The target is a bacterial integrase, possibly a single domain of it.

Target sequence: MLTSKDISDAKKRLNKPEGHHEHDDCIRIAYEWLDAQTITKSIGSRQYALKHMIERWAGRYVSQSDVEVAAELHPCIRGKYPFFNISSRLTEPSTTRLEAIGQAMTHHNRESHQTKDYSRHEDTAR

Starting binder sequence: QSEYGLYLDAIIRDPAMARRYFELVAQKEAEFAAQGRGKGAMEEIDREADAILMEEFRERRRREQ

Modelled complex:
Amino acid sequence: MLTSKDISDAKKRLNKPEGHHEHDDCIRIAYEWLDAQTITKSIGSRQYALKHMIERWAGRYVSQSDVEVAAELHPCIRGKYPFFNISSRLTEPSTTRLEAIGQAMTHHNRESHQTKDYSRHEDTAR
Amino acid sequence: QSEYGLYLDAIIRDPAMARRYFELVAQKEAEFAAQGRGKGAMEEIDREADAILMEEFRERRRREQ
């Protein structure tokens, strides 16, 4: 789990004021989504609506800035929003990644899985 | 299904809506910079871009129904 100190330090490295993110959990959510992706050598050129995909997955508003901080914190993610070194074959993360994140599922309902926008799915290996 | 959920489904699946979102963010960044508010308002910029595009989405749906 990303600590508040890790998040604060990353915001400083990105020159982002402390008061401009709704909740640290929004950054933790974005981090878990990115961590589910397959890392590639090259930065992709596809302009995804990444924050919106993360929001739909997690049931919680997440800003572009939250994703930028999460990417800075991730040891393997490189690039500049929305262009990162992640596979265009996107992996739907397991919702088990959200179980310890208190702000997940607090803004809108995940009434069904939105599986058709992902090429891979963490849960189907079971 | 919530109206926001429908909006999320639409923007994820429609590259033109995704491009429109990025255009709105750029427009709001320029607007905020002209007001001297700069980078410190990025989350507000994101929310305003979503609000504008969501209203455009609502209007499009009304016309198509």
């Amino acid at each position: 789990m990303l600590t508040s100190k890790d998040i604060s330090d990353a915001k400083k490295r990105l020159n982002k004021p402390e008061g401009h993110h709704e909740h640290d959990d929004c950054i933790r959510i974005a981090y878990e989504w990115l961590d589910a992706q397959t890392i590639t050598k090259s930065i992709g050129s596809r302009q995804y609506a990444l924050k919106h995909m993360i929001e739909r997955w997690a049931g919680r508003y997440v800003s572009q800035s939250d994703v930028e901080v999460a990417a800075e914190l991730h040891p393997c993610i490189r690039g500049k929003y929305p262009f990162f070194n992640i596979s265009s074959r996107l992996t739907e993360p397991s919702t088990t990644r959200l179980e310890a994140i208190g702000q997940a599922m607090t803004h809108h309902n995940r009434e069904s899985h939105q599986t058709k926008d992902y090429s891979r799915h963490e849960d189907t290996a079971r | 299904q919530s109206e926001y959920g429908l909006y999320l489904d639409a923007i994820i699946r429609d590259p033109a809506m995704a491009r429109r979102y990025f255009e709105l963010v750029a427009q709001k960044e320029a607007e905020f910079a002209a007001q001297g508010r700069g980078k410190g308002a990025m989350e507000e910029i994101d929310r305003e871009a979503d609000a504008i595009l969501m209203e455009e989405f609502r209007e499009r749906r009304r016309r198509e129904q």

All structures and binding effects described here were predicted by computation, and none was measured in an experiment.

The first variant made I12R and G40L in the starting binder, and its predicted affinity was much lower. I12, in helix 1, had rested against the target's H52, M53, R56 and D117, while G40, in a loop, only grazed target P17 and H20. The variant could not be placed reliably on the target. Arginine may have been too long and too positive for a spot beside target R56, though the loop change could also have contributed.

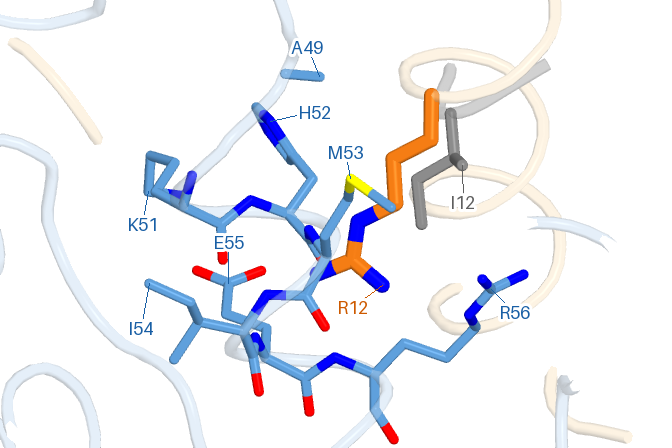
I12R near target H52, M53 and R56, with the variant laid onto the earlier pose, the old side chain gray, the new one orange and target residues blue. Only one of the repeated predictions is pictured each time, with dashes for its possible hydrogen bonds; the description keeps to bonds found in a majority of the models.

Q1K with I12F was predicted to be severely damaging. Q1, at the binder's tip, had only brushed target E111. Phenylalanine kept position 12 hydrophobic but put a broad, rigid ring against the target's H52 and M53. No dependable binding arrangement emerged, so crowding there was plausible but unconfirmed.

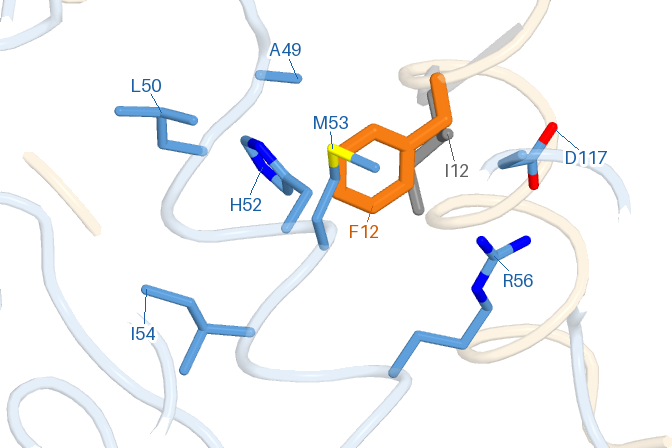
I12F near target H52, M53, R56 and D117, with the variant laid onto the earlier pose.

A41G and R47E, both in helix 3, gave a far lower predicted affinity. Position 41 had no lasting target contact before or after. The binder's R47 had formed a salt bridge with target E22 and leaned on target Y61. Glutamate lost the bridge and scarcely reached the ring, and binder D46 lost contact with target S63. The charge reversal was the likelier cause, although glycine can also destabilize a helix.

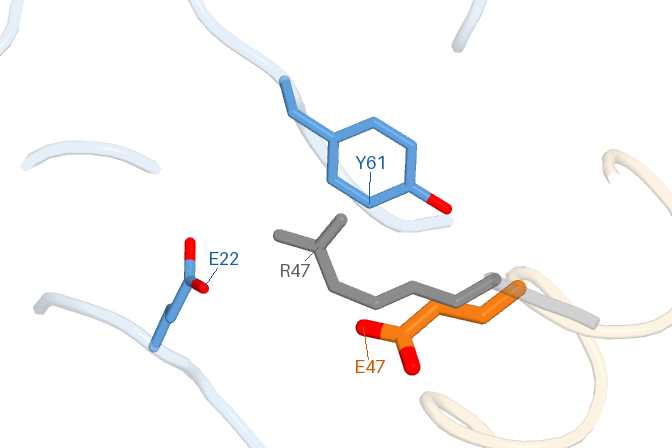
R47E with target E22 and Y61.

Pairing Y21L with D46I was predicted to do great damage. Y21, in helix 2, had lain against target K51 and H52. D46, in helix 3, had touched target S63 and Q64 and hydrogen-bonded to the Q64 backbone, something an isoleucine side chain cannot do. The variant's position on the target was too uncertain to show which change mattered.

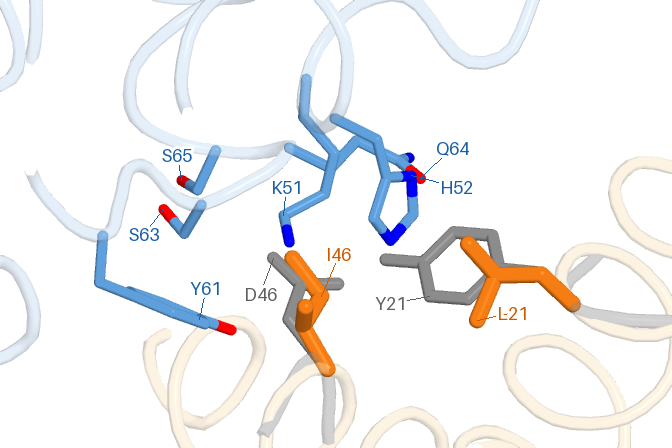
D46I and Y21L near target K51, H52, S63 and Q64, with the variant laid onto the earlier pose.

With I12T and D50E, predicted affinity fell sharply. The smaller, more polar threonine left isoleucine's site and only skimmed target Q47, Y48 and A49. D50, in helix 3, had made a salt bridge to target K51 and hydrogen bonds to target H52 and Y61, despite the like charge of target E55 nearby. Glutamate, one carbon longer, kept only the bond to H52. Binder Y4 also came away from target H108, suggesting that the whole binder had shifted.

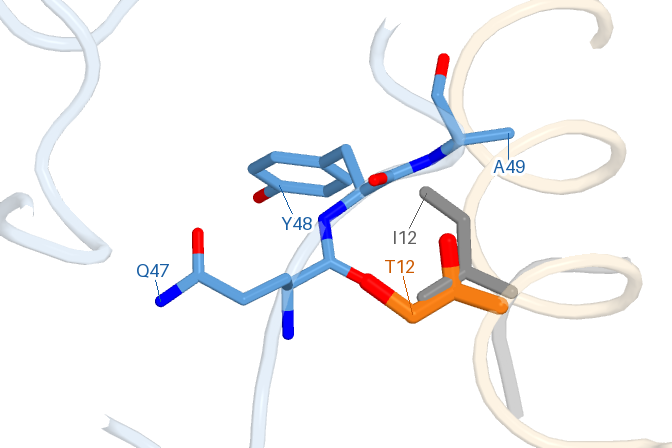
I12T with target Q47, Y48 and A49, the old binder laid onto the new pose.

Y4P plus I12L was predicted to be highly damaging. Y4, in helix 1, had hydrogen-bonded to target E55 and rested on target H108. Proline lacks both the hydroxyl and the aromatic ring, and it can distort a helix. Leucine differs from isoleucine only in branching, but with no trustworthy model of the complex, its effect could not be separated from the proline's.

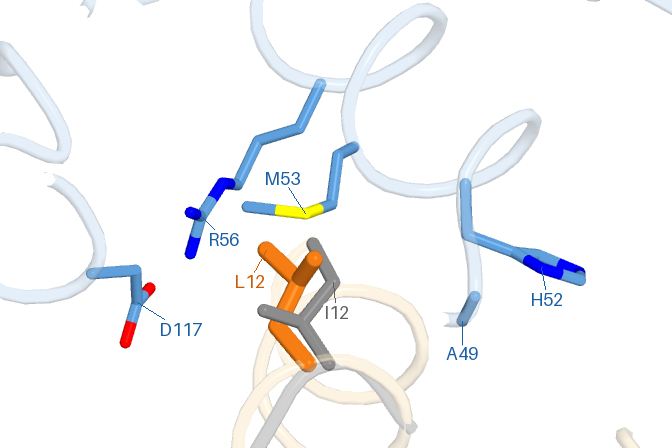
I12L near target H52, M53 and R56, with the variant laid onto the earlier pose.

R19Q with E43G was predicted to be advantageous, and this variant replaced the starting design as the baseline. Position 19, in helix 2, only grazed target Q47 with either residue. E43, in helix 3, had touched target H20, H21 and E22 and hydrogen-bonded to the E22 backbone, but it also held its negative charge close to target E22 and D66. Glycine merely brushed target H20 and S65, while binder D46 gained a backbone hydrogen bond to target Y61. Relief of charge repulsion may have outweighed the lost contacts, although neither change was tried alone.

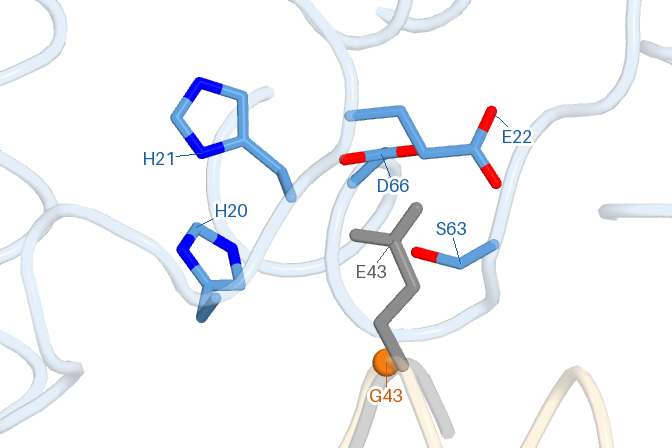
E43G with target H20, H21, E22 and D66.

Against this new baseline, Y7R with D46N had a much lower predicted affinity. Y7, in helix 1, had made only slight contact with target H52. D46 had been hydrogen-bonded to target Y61 and to the backbone of target Q64 and S65. Asparagine keeps aspartate's shape while dropping its charge, whereas arginine replaces a ring with a flexible, charged chain. No reliable complex was obtained, leaving the cause open.

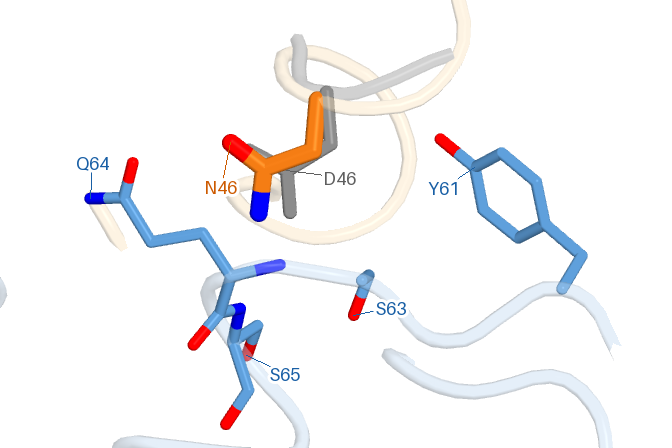
D46N near target Y61, S63, Q64 and S65, with the variant laid onto the earlier pose.

G5Y and D46V were predicted to be very damaging together. In helix 1, tyrosine added contacts that glycine had lacked, lying against target R56, H108 and N109 and hydrogen-bonding to the backbone of target N109 and R110. Valine, however, touched only target K51 and gave up all of aspartate's hydrogen bonds. Binder M42 and R47 also lost their links to target S65 and Y61 respectively. The gains on helix 1 apparently could not make up for a loosened helix 3.

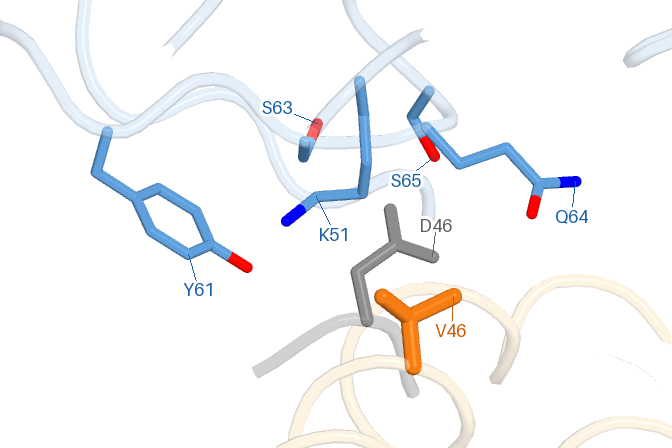
D46V with target K51, Y61, Q64 and S65.

Predicted affinity dropped steeply with Y7H and D9N, both in helix 1. Histidine lost tyrosine's faint contact with target H52. D9 had formed a salt bridge with target R56, which the neutral asparagine reduced to a hydrogen bond, and binder R13 now sat close to that same positive residue. The aspartate may have helped offset the repulsion between these arginines, though a role for position 7 could not be excluded.

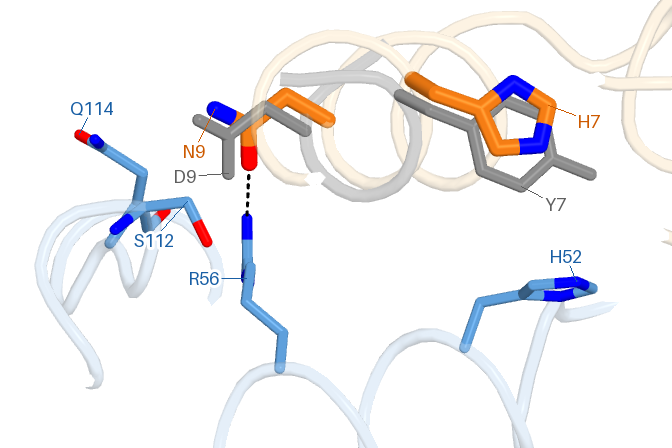
D9N and Y7H with target H52 and R56.

Q19N and F22D, in helix 2, were predicted to be tolerated, and the baseline stayed as it was. The binder's F22 had nestled against target Q47, Y48, Y81 and P82. Aspartate traded that packing for a salt bridge with target R46, to which N19 also hydrogen-bonded. Binder A18 settled against target Y48, while D46 lost its backbone bond to target Y61. The new polar contacts seemed roughly to compensate for the missing ring.

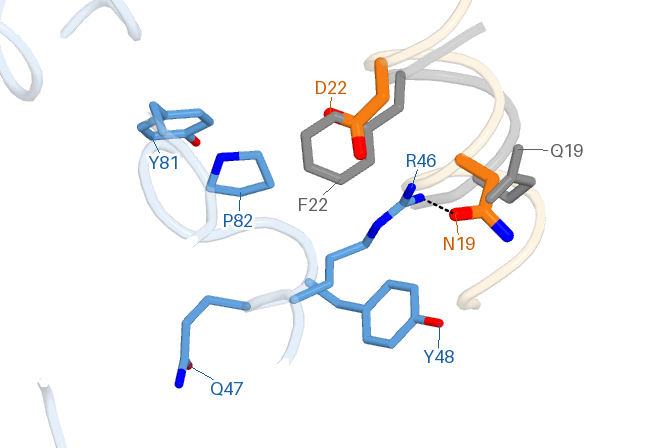
F22D and Q19N with target R46, Q47, Y48, Y81 and P82.

Q1E with G43L left predicted affinity about the same and was not carried forward. Glutamate gave the binder's tip a salt bridge to target R56. Leucine lay against target H20 and H21, and binder G40 gained a backbone hydrogen bond to H20, but binder D46 lost its bonds to target Y61 and S65. Position 43 thus seemed able to hold a larger, uncharged side chain, consistent with charge having been glutamate's drawback there.

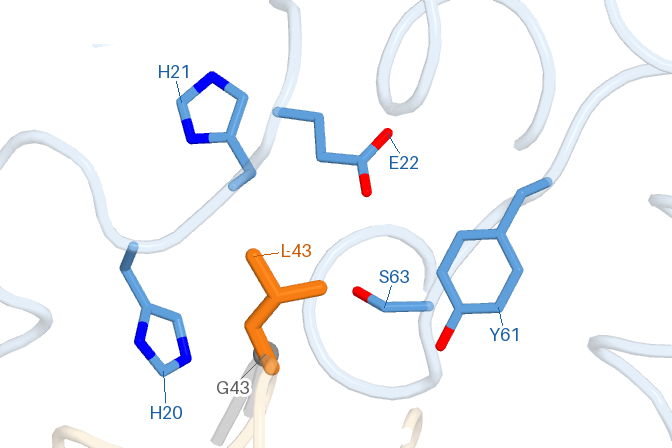
G43L with target H20, H21 and E22.

The combination of L8F and D50L was predicted to be deeply damaging. L8, in helix 1, had fitted against target H52, E55 and R56, where a phenylalanine might be too bulky. Leucine at position 50 could supply neither the salt bridge to target K51 nor the side-chain hydrogen bonds to target H52 and Y61. The variant found no convincing placement, so both explanations remained inferences.

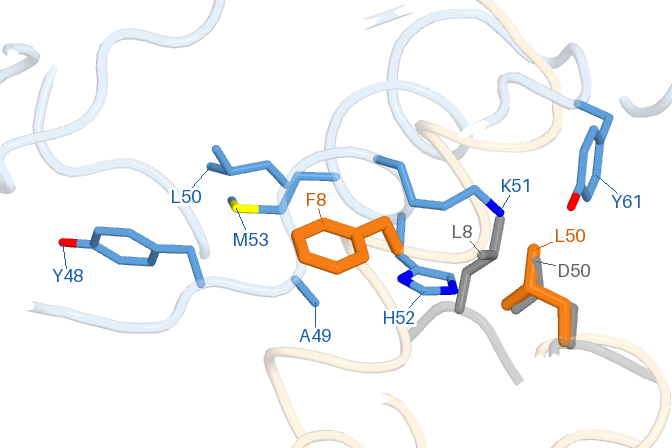
L8F and D50L near target K51, H52 and Y61, with the variant laid onto the earlier pose.

For Y7S with M42L, predicted affinity was far lower. M42, in helix 3, had rested on target S65, and Y7 had hardly reached target H52. Such modest contacts did not explain the loss, and the new complex was too uncertain to interpret. Every variant replacing Y7 had fared badly, hinting that it might support the binder's own fold, but each had carried a second change.

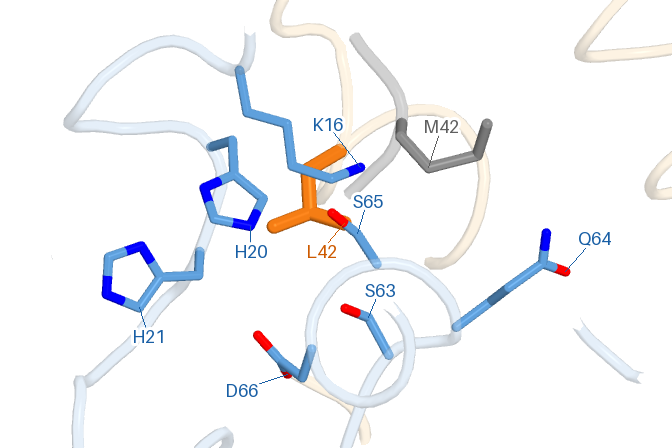
M42L near target H20, Q64 and S65, with the variant laid onto the earlier pose.

I12T returned alongside M42Y, and the pair was predicted to be strongly damaging. This time threonine stayed against target H52 and M53 and hydrogen-bonded to target R56, though it no longer reached target D117. Tyrosine lay against target K16 and H20 instead of S65, with a backbone hydrogen bond to H20. Binder Y4 lost target H108, and binder D46 and R47 lost their backbone bonds to target Y61. The new contacts appeared to come at the expense of the wider fit.

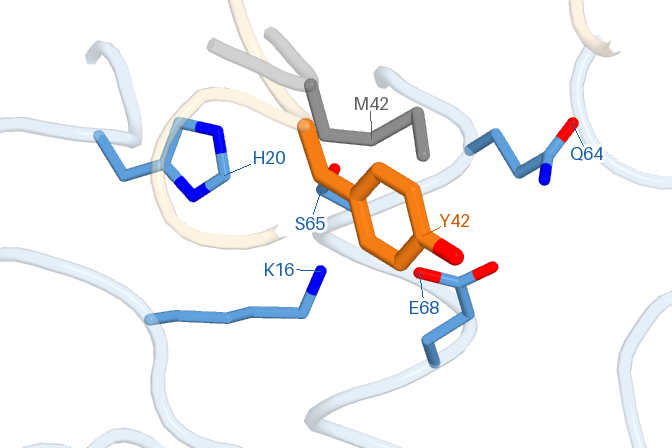
M42Y with target K16, H20 and S65.

R47I with D50E lowered predicted affinity by a wide margin. Isoleucine made no lasting target contact, forfeiting arginine's salt bridge to target E22 and its hold on target Y61. E50 again kept only the hydrogen bond to target H52. Binder D46 now paired with target K51 and M42 moved to target H20, while Y4 lost both target E55 and H108. Disturbing these neighbors on helix 3 seemed to unsettle helix 1 as well.

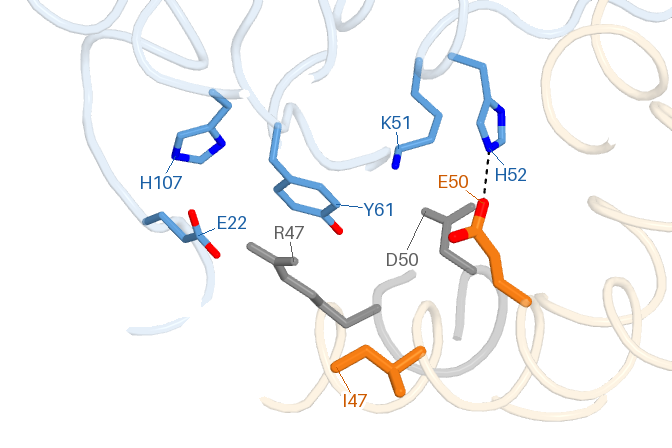
D50E and R47I with target E22, K51, H52 and Y61.

A large drop in predicted affinity followed F22S and D46E. Serine only grazed target Q47, providing neither phenylalanine's packing nor the salt bridge that aspartate had found. E46 kept the hydrogen bonds to the target's Q64 and S65 backbone but lost the one to target Y61. Binder D50 also lost its bond to Y61, and binder Y4 and M42 parted from target H108 and S65. The longer side chain may have nudged helix 3 aside while helix 2 lost its support.

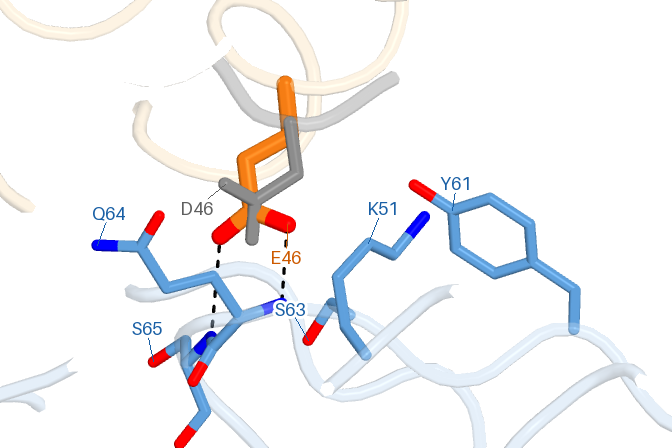
D46E with target Y61, S63, Q64 and S65.

I12M with V25L was predicted to be severely damaging. V25, in helix 2, had made only glancing contact with target Q64. Methionine is hydrophobic like isoleucine, but longer and more flexible, and may have fitted less well against target H52 and M53. The binder could not be positioned with any certainty, so neither change could be singled out.

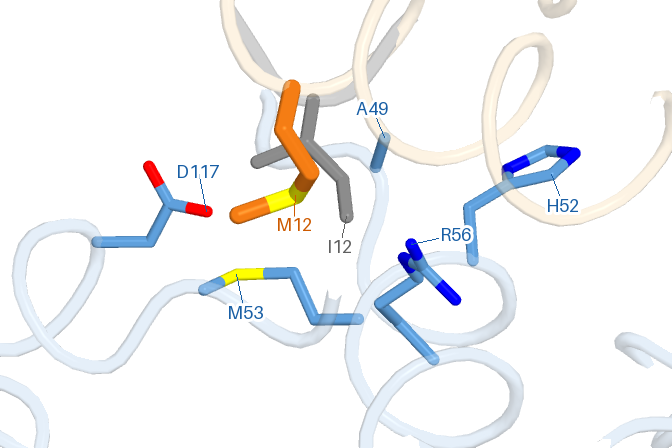
I12M near target H52, M53, R56 and D117, with the variant laid onto the earlier pose.

A18V with D46N gave a higher predicted affinity and became the baseline. In helix 2, alanine had just brushed target A49, whereas the larger valine sat against target Q47 and Y48. N46 kept the hydrogen bonds to target Y61 and the Q64 backbone, lost the one to S65, and lay against target K51. Binder G40 gained a backbone hydrogen bond to target H20, and M42 rested on target Q64. Position 46 therefore did not seem to need a charge. D46N had fared badly with Y7R on the same baseline, so the accompanying change mattered greatly, and asparagine's own contribution remained unknown.

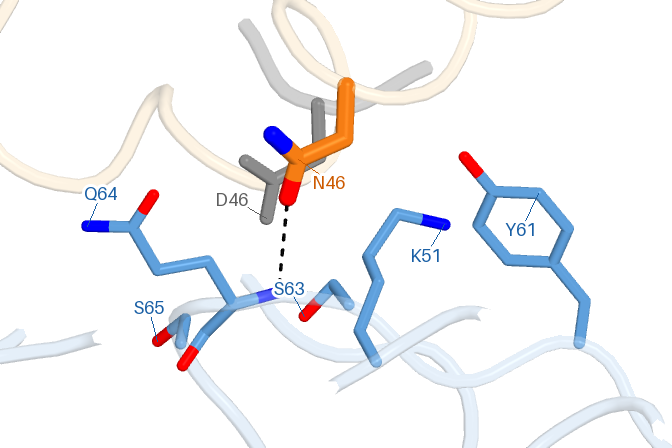
D46N with target K51, Y61, Q64 and S65.

That variant was the best design overall. It carried A18V, R19Q, E43G and D46N, had a confidently modelled interface, and was predicted to bind far better than the starting design.

Final binder sequence: QSEYGLYLDAIIRDPAMVQRYFELVAQKEAEFAAQGRGKGAMGEINREADAILMEEFRERRRREQ

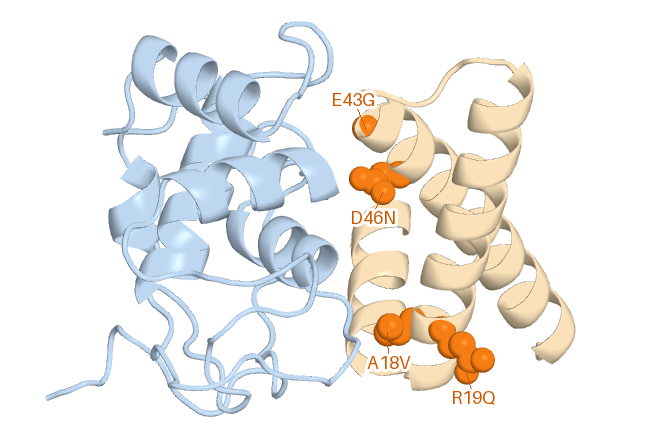
The whole final complex, with the target pale blue, the binder pale orange and the side chains that differ from the start shown as orange spheres.

Because changes always came in pairs, the lessons for single positions are inferences. On helix 1, the predictions favor leucine at 8 and isoleucine at 12 against the target helix bearing H52 and R56. Every variant that replaced I12 fared much worse, whether the substitute was charged, polar, aromatic or aliphatic. They also favor tyrosine at 4 for target E55 and H108, aspartate at 9 for target R56, and leaving Y7 in place.

On helix 2, the predictions favor a small hydrophobic residue such as valine at 18, against target Q47 and Y48, and keeping Y21 against target H52. Position 22 appears to need a real partner, either through a ring against target Y81 and P82 or, with N19, through an aspartate paired with target R46.

On helix 3, the predictions favor methionine at 42, a short hydrogen-bonding side chain at 46 for the target's Q64 backbone, arginine at 47 for target E22 and Y61, and aspartate at 50 for target K51, H52 and Y61. They argue against a negative charge near target E22 at position 43 or 47, against longer or hydrophobic side chains at 46 and 50, and against new contacts that pull the binder away from this polar network.